Interviewer: The target is the HTH lysR-type domain-containing protein from Pararhodobacter oceanensis.

Target sequence: MNDAQRDYDIARLRTFVAIVKTGDLQAAAEQLKTSHAQVSVRLRSLEDHWGVELFKRTPSGMILTAAGAALLPKARAILAESNPNPIRKRHDPGG

Starting nanobody, numbered sequentially along the chain: QVQLQESGGGLVQAGGSLRVSCAASGRTSSIAVTAWFRQAPGKEREFLAAMYGSGVTEYGDSVRGRFTISRDYAKNSVDLQLDGLRPEDTAVYYCAALRPDRFGLRPEDFAYWGQGTQVTVSS

Computed backbone of the complex, before any changes:
Amino acid sequence: MNDAQRDYDIARLRTFVAIVKTGDLQAAAEQLKTSHAQVSVRLRSLEDHWGVELFKRTPSGMILTAAGAALLPKARAILAESNPNPIRKRHDPGG
Amino acid sequence: QVQLQESGGGLVQAGGSLRVSCAASGRTSSIAVTAWFRQAPGKEREFLAAMYGSGVTEYGDSVRGRFTISRDYAKNSVDLQLDGLRPEDTAVYYCAALRPDRFGLRPEDFAYWGQGTQVTVSS
């Protein structure tokens, strides 16, 4: 539960959601500004950790598995907390 | 820059159906998620459904099973089929495109919004 482990966990979830957003590993790598190889490693690491496949490849394209579909809303919630939008800024007396 | 335009709203009897469409123009290749929201009078915008670039879909709990999101590649639109409509579905329906750097589906995560289309469901 240190910062380095949390950052790595966040990176894996960002990778998962980027694949869902873009539909392929290369496009996800471009969005994340990392390599295709790193995207593949992060996805496999996440799948190995949970013991499930998150995607299946089919002749018609990439399909999210039931496990992936269950992870998606949780991943989005975790990522929204780690990158919160500024909703409102209070006036600071010293600011 | 992206422009979104909703169409297909109108008046319908309870139990009826409507199809609303979200047409996108401009730099549409950057859109990774298109979503539908609605806003009833006096309420906050409510997430209804999302279409991801991969073809993955998600639905809000209140509309799961009644609304279906789909992509029409010929029209370059993301459509929401509204079935089994009830008076409480009366709202302005908005489509929106996710900010590239966002991973959530809250209204503040969306950069581009259409002007909305009114759906009114009468008893």
């Amino acid at each position: 539960m240190n910062d380095a482990q949390r950052d790595y966990d966040i990176a894996r979830l960002r990778t998962f959601v980027a694949i869902v957003k873009t539909g392929d590993l290369q496009a996800a790598a471009e969005q994340l500004k990392t390599s295709h190889a790193q995207v593949s490693v992060r996805l496999r690491s996440l799948e190995d950790h949970w013991g499930v496949e998150l995607f299946k490849r089919t002749p018609s394209g990439m399909i999210l598995t039931a496990a992936g579909a269950a992870l998606l809303p949780k991943a989005r919630a975790i990522l929204a907390e780690s990158n919160p939008n500024p909703i409102r800024k209070r006036h600071d007396p010293g600011g | 820059q992206v422009q979104l335009q909703e169409s297909g709203g109108g008046l319908v009897q309870a139990g009826g159906s409507l199809r609303v469409s979200c047409a996108a123009s401009g730099r549409t290749s950057s859109i990774a998620v298109t979503a539908w929201f609605r806003q009833a009078p006096g309420k906050e915008r409510e997430f209804l459904a999302a279409m991801y670039g991969s073809g993955v879909t998600e639905y809000g709990d209140s509309v799961r099973g009644r609304f279906t999101i789909s992509r029409d590649y010929a029209k370059n639109s993301v459509d929401l089929q509204l079935d089994g409509l009830r008076p409480e579905d009366t709202a302005v329906y908005y489509c929106a495109a996710l900010r590239p750097d966002r991973f959530g589906l809250r209204p503040e995560d969306f950069a581009y919004w259409g002007q909305g289309t009114q759906v009114t469901v009468s008893s």

Every structure and every binding outcome discussed here is computed; none has been measured in a laboratory. The starting nanobody is the current lead. What does Val56→Met, in CDR2, do to it?

Designer: Predicted binding is reduced, so the starting nanobody stays the current lead. The binder's Val56 rests against Val20, on a target helix, and Leu64, on a target strand. It is a compact, greasy side chain among greasy neighbors. Met is greasy too, but longer and more flexible, and the model cannot place it with confidence. Perhaps the longer chain doesn't settle in the space that Val fills.

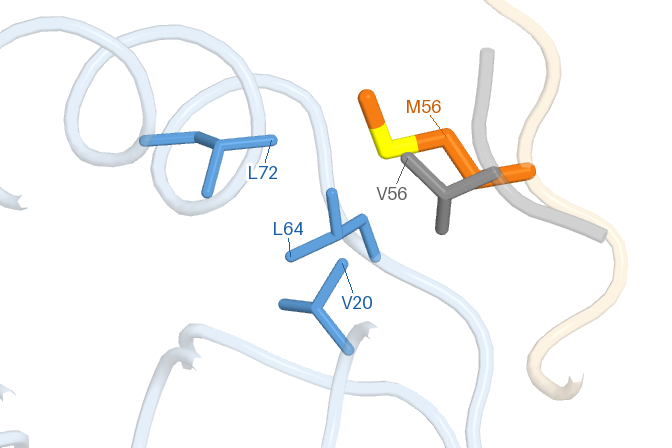
Val56→Met, with the old side chain in gray, the new one in orange, and the target's Val20, Leu64 and Leu72 in blue. Each close-up shows one of several predicted models, with close polar atoms joined by dashes; the discussion ignores those that don't recur across predictions.

Interviewer: Next is Phe103→Ile, in CDR3. How does that mutant compare?

Designer: It is disfavored by the calculation, and Phe103 remains. In the current lead, the Phe ring lies against Arg14, Val17 and Leu79, all on target helices. Ile still reaches Val17 and Leu79 but loses Arg14. Both side chains are hydrophobic, so the likely cost is the smaller surface that comes with giving up the ring.

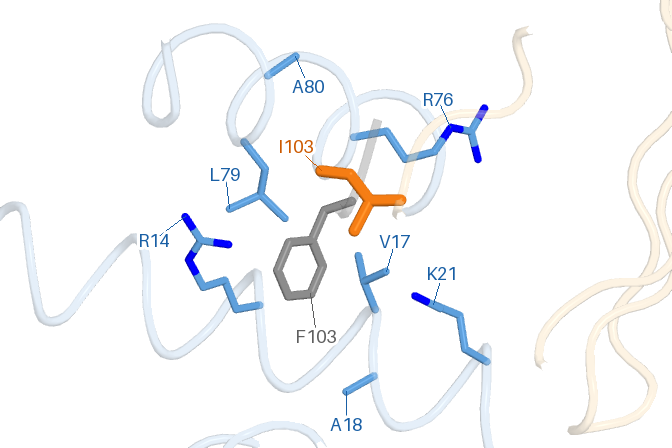
Phe103→Ile beside the target's Arg14, Val17, Arg76 and Leu79.

Interviewer: And if the same residue becomes Tyr, as in Phe103→Tyr?

Designer: The modelled interaction gets stronger, and Tyr103 is carried into the new current lead. The ring is kept, and it touches the same three target residues, Arg14, Val17 and Leu79. The list of contacts therefore doesn't account for the gain. Tyr differs from Phe only by a hydroxyl, which may suit a site that mixes greasy and charged residues, but that is a guess.

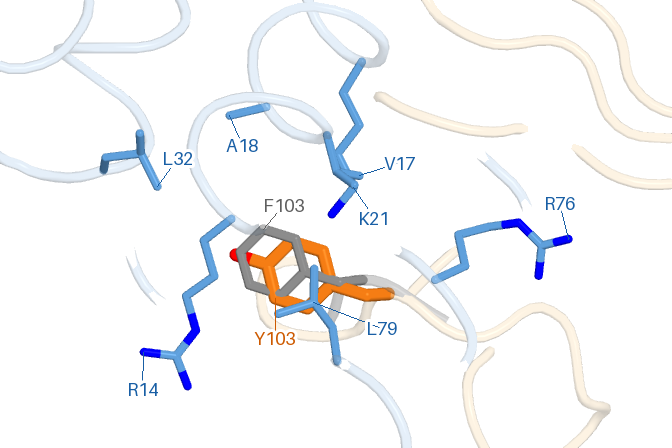
Phe103→Tyr beside the target's Arg14, Val17, Lys21 and Leu79.

Interviewer: Further along CDR3, what happens with Leu105→Val?

Designer: This change is expected to hurt, so Leu105 stays. The binder's Leu105 has one partner, the side chain of the target's Arg76, a long helix residue with a greasy stem and a charged end. Val touches Arg76 as well, so no contact disappears outright. Val is shorter, though, and probably covers less of the arginine.

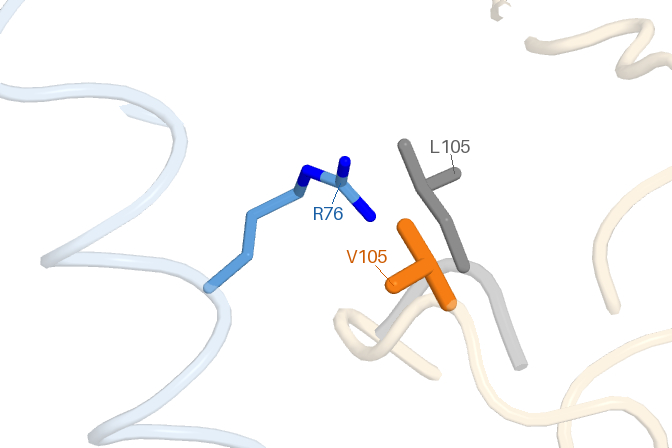
Leu105→Val beside the target's Arg76.

Interviewer: Gly53→Val puts a side chain on a CDR2 residue that had none. What follows?

Designer: The modelled interface deteriorates badly, and Gly53 is kept. In the current lead, Gly53 and the target's Lys21 are joined by a hydrogen bond between their backbones. In the mutant that bond is gone, and Val53 leans on Thr22 instead. The neighboring Ser54 also loses its packing against Val20. The added bulk probably prevents the close backbone approach that glycine allows.

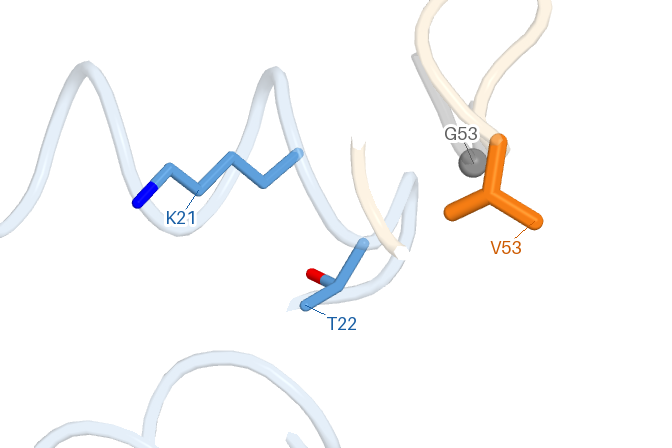
Gly53→Val beside the target's Lys21 and Thr22.

Interviewer: What about Glu58→Ser, also in CDR2?

Designer: Predicted binding is sharply reduced, and Glu58 stays in the current lead. Glu58 does two jobs: it forms a salt bridge with the target's Arg76 and lies against Leu72, one helical turn away. Ser is short and uncharged, and its position at the interface is not predicted with confidence. Losing the negative charge opposite an arginine is the likeliest reason for so large a drop.

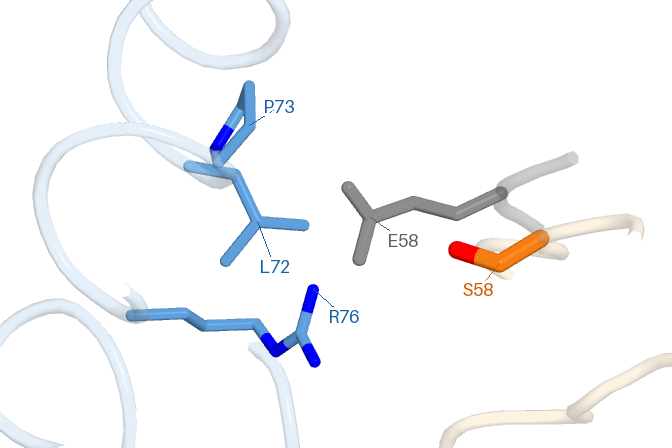
Glu58→Ser beside the target's Leu72, Pro73 and Arg76.

Interviewer: In CDR1, Ala32→Tyr swaps a very small side chain for a large aromatic one. Does the calculation favor it?

Designer: Yes, it is favored by the calculation, and Tyr32 joins Tyr103 in the new current lead. Ala32 has only a small methyl group to set against the target's Lys21. Tyr32 still covers Lys21 and also reaches Thr22, the next residue on the helix. The larger contact surface is a plausible source of the gain.

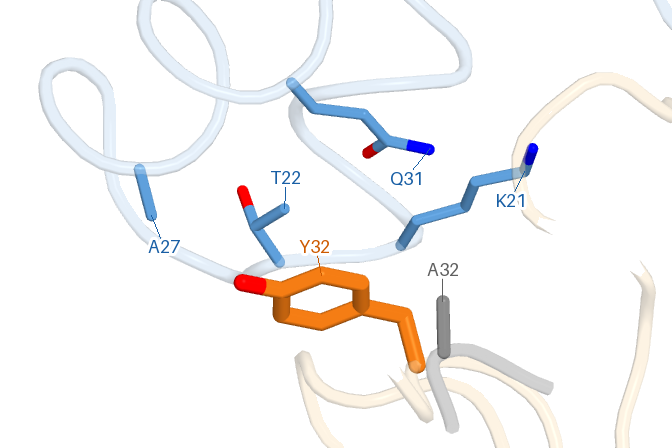
Ala32→Tyr beside the target's Lys21, Thr22, Ala27 and Gln31.

Interviewer: Back at position 105, how does Leu105→Ala fare?

Designer: The modelled interaction gets much weaker, so Leu105 is retained. Where Leu lies firmly against the target's Arg76, Ala makes only slight contact. The binder's Arg102 also gives up its packing on the target's Pro86, so the damage may not all come from position 105 itself. Still, the simplest inference is that Ala is too small to cover Arg76.

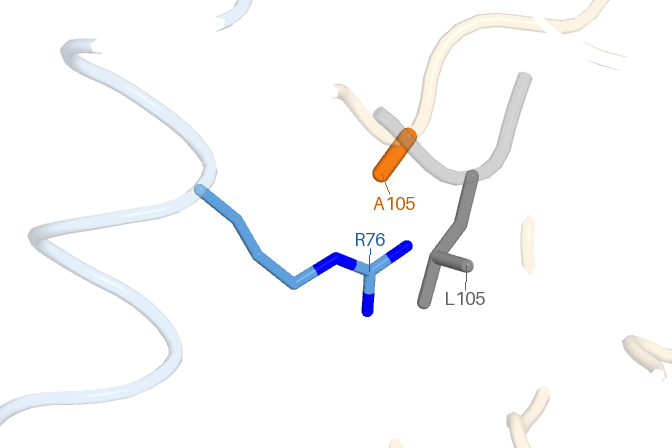
Leu105→Ala beside the target's Arg76.

Interviewer: Ser54→Lys brings a long, positively charged side chain into CDR2. What is the result?

Designer: It is strongly disfavored by the calculation, and Ser54 remains. In the current lead, Ser54 is tied to the target's Val20 in three ways: a hydrogen bond between the two backbones, another from the serine side chain to Val20's backbone, and direct packing. Lys54 has none of these and lies against Gly23, in a loop, instead. A long side chain probably cannot fit where a small polar one does.

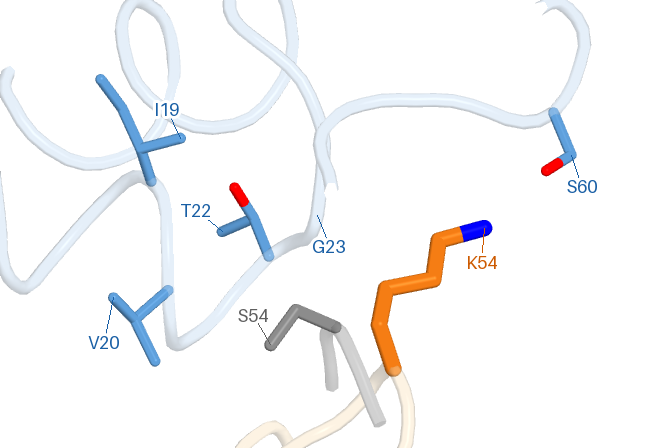
Ser54→Lys beside the target's Val20, Thr22 and Gly23.

Interviewer: Position 105 can also take an aromatic ring. What does Leu105→Phe do?

Designer: Predicted binding is improved, and Phe105 is carried forward, making a current lead with Tyr32, Tyr103 and Phe105. The partner is still the target's Arg76, now covered by a flat ring, which may spread over the arginine better than Leu does. The gain comes despite losses elsewhere: the backbone-to-backbone bond between Ser54 and Val20 no longer appears, nor does Arg102's packing on Pro86.

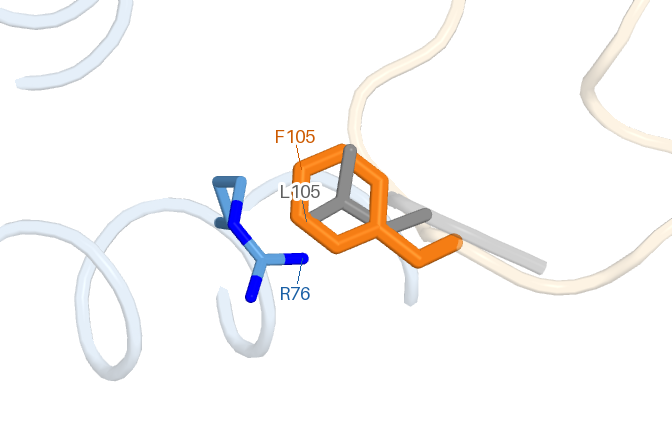
Leu105→Phe beside the target's Arg76.

Interviewer: Now Tyr52→Arg, in CDR2. How does the mutant do?

Designer: The modelled interface deteriorates severely, and Tyr52 stays. This tyrosine lies across Val20, Lys21 and Leu72 on the target and hydrogen-bonds to Arg76. For Arg52 the model offers no reliable placement, so its contacts can't be read. One likely problem is charge: a positive side chain would sit near Lys21 and Arg76, both positive themselves.

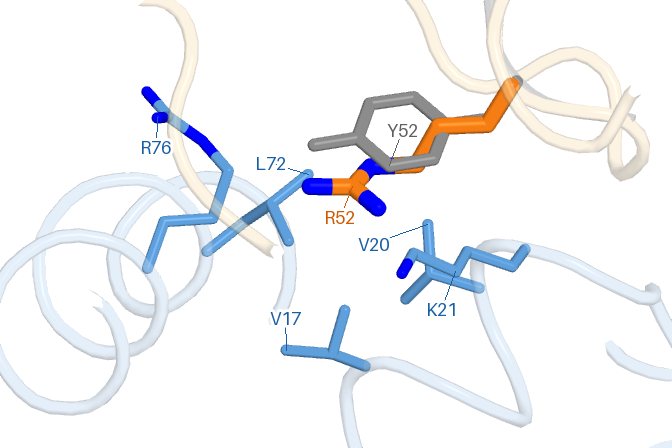
Tyr52→Arg, laid onto the earlier design's pose, near the target's Val20, Lys21, Leu72 and Arg76.

Interviewer: Then what of the opposite charge at that position, Tyr52→Glu?

Designer: This change is expected to hurt too, and by a large margin, so Tyr52 is kept. Glu52 does form a salt bridge with the target's Arg76, and it still touches Val20. The Ser54 backbone bond to Val20 even returns. But position 52 loses Lys21 and Leu72, and the binder's Tyr32 loses its packing on Lys21. A favorable charge apparently doesn't replace the broad surface of the tyrosine ring.

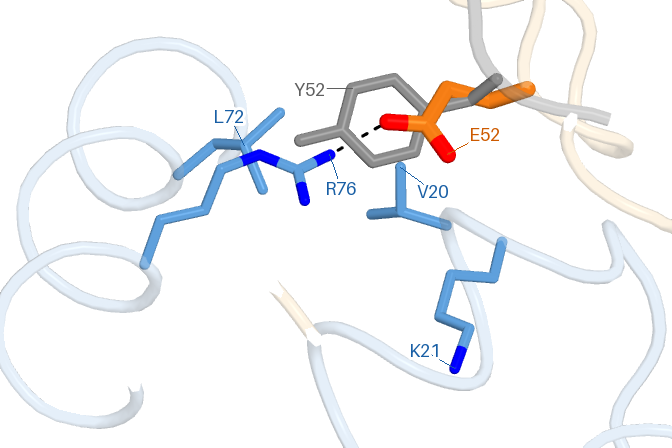
Tyr52→Glu beside the target's Val20, Lys21, Leu72 and Arg76.

Interviewer: Glu108→Gln, late in CDR3, removes a negative charge. Does that matter?

Designer: Predicted binding is unchanged, and the current lead keeps Glu108. Neither Glu nor Gln at this position holds a steady contact with the target. With no lasting partner, the charge probably has little to act on.

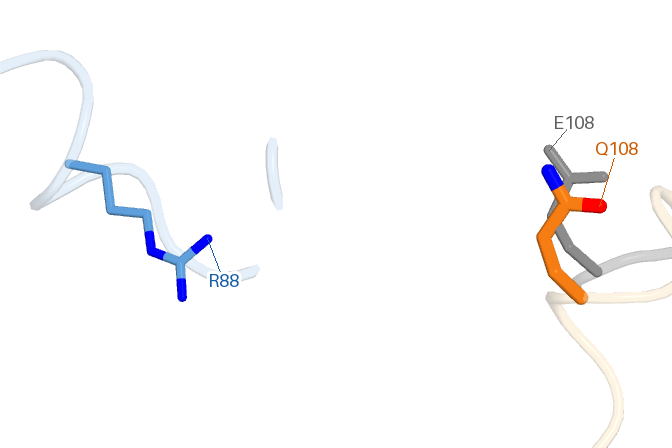
Glu108→Gln, with the target's Arg88 nearby.

Interviewer: And next to it, Pro107→Glu, which adds a charge?

Designer: The modelled interaction stays about as strong as before, so Pro107 remains in the current lead. Neither side chain makes a steady contact with the target. The residue probably sits too far from the target for its side chain to count.

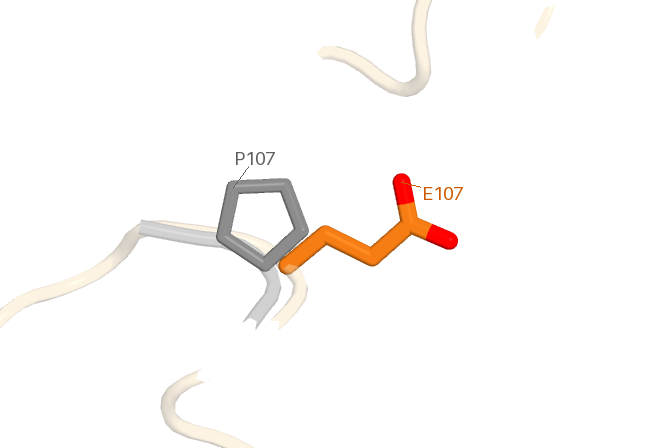
Pro107→Glu, with no target residue close enough to be drawn.

Interviewer: Phe105→Tyr keeps the ring and adds a hydroxyl. What does the calculation say?

Designer: It finds no real difference, and Phe105 stays. Both rings lie against the target's Arg76. The backbone bond between Ser54 and Val20 reappears in this mutant, yet the overall prediction doesn't move. The ring seems to matter here more than the hydroxyl.

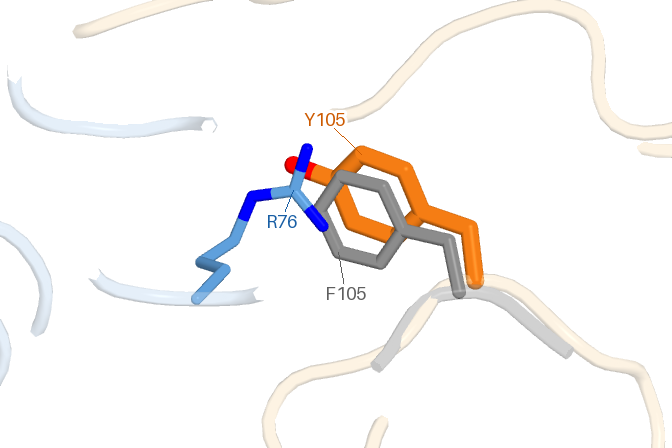
Phe105→Tyr beside the target's Arg76.

Interviewer: What if position 58 loses its side chain altogether, with Glu58→Gly?

Designer: Predicted binding falls steeply, and Glu58 is retained. Its salt bridge with the target's Arg76 and its packing on Leu72 both depend on a side chain that glycine lacks. The model is also unsure where Gly58 sits. As with Ser, the missing negative charge is the likeliest cause.

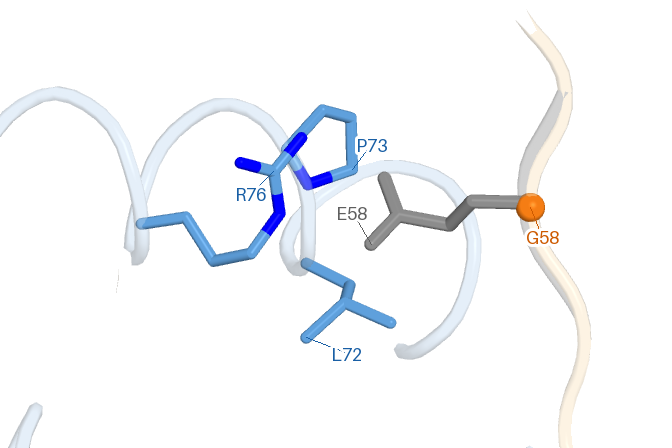
Glu58→Gly, laid onto the earlier design's pose, near the target's Leu72, Pro73 and Arg76.

Interviewer: And Tyr103→Gln, which trades the ring for a polar chain?

Designer: The modelled interaction becomes far weaker, so Tyr103 stays. In the current lead, Tyr103 covers Val17 and Leu79, and its backbone hydrogen-bonds to Arg76. Gln103 keeps Leu79 and touches Arg76, but loses Val17 and the backbone bond. A polar, ringless side chain is probably a poor match for those two greasy residues.

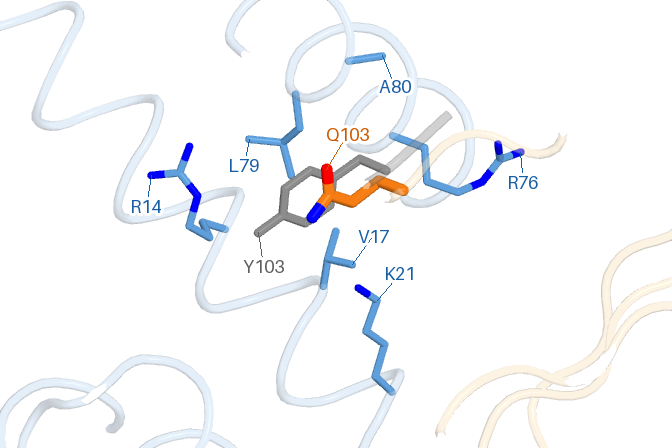
Tyr103→Gln beside the target's Val17, Arg76 and Leu79.

Interviewer: Which design stands at the end?

Designer: The best is the starting nanobody with Ala32→Tyr + Phe103→Tyr + Leu105→Phe. Its predicted binding is far better than the start's, and its modelled interface is a confident one.

Final sequence: QVQLQESGGGLVQAGGSLRVSCAASGRTSSIYVTAWFRQAPGKEREFLAAMYGSGVTEYGDSVRGRFTISRDYAKNSVDLQLDGLRPEDTAVYYCAALRPDRYGFRPEDFAYWGQGTQVTVSS

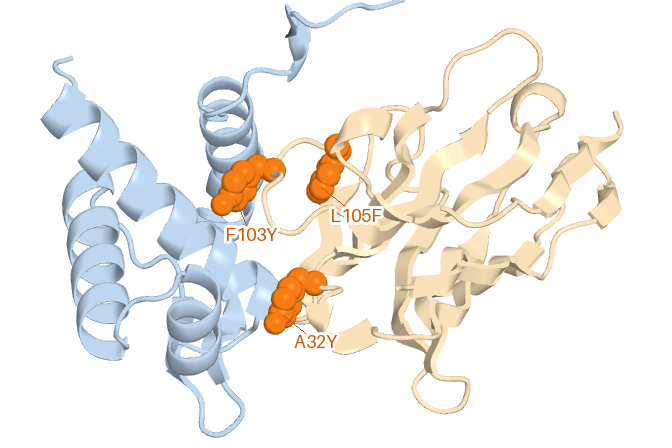
The whole final complex, with the target in pale blue, the binder in pale orange, and the side chains of Tyr32, Tyr103 and Phe105 as orange spheres.

Interviewer: So what does this target want from a binder?

Designer: The predictions favor a binder that covers the helix residues Val17, Val20, Lys21, Leu72, Arg76 and Leu79 with rings, and adds one well-placed negative charge.

Position 103 favors an aromatic side chain, Tyr over Phe; Ile and Gln both do worse. Position 105 wants size against Arg76: Phe and Tyr are level, Leu is weaker, and Val and Ala are weaker still. At position 32, Tyr is favored over Ala, the only comparison made there. Position 52 should stay Tyr, since neither charge replaces it, even when Glu gains a salt bridge.

Glu58 should keep its negative charge facing Arg76, because Ser and Gly both cost a great deal. Gly53 and Ser54 are best left small, so that the loop can stay close to Lys21 and Val20. Val56 is preferred to Met, though the reason is less certain.

What to avoid, then, is bulk at 53 or 54, a positive charge at 52 or 54, and small or ringless side chains at 103 and 105. Positions 107 and 108 appear tolerant of the single change tried at each, so they offer little to gain by those routes.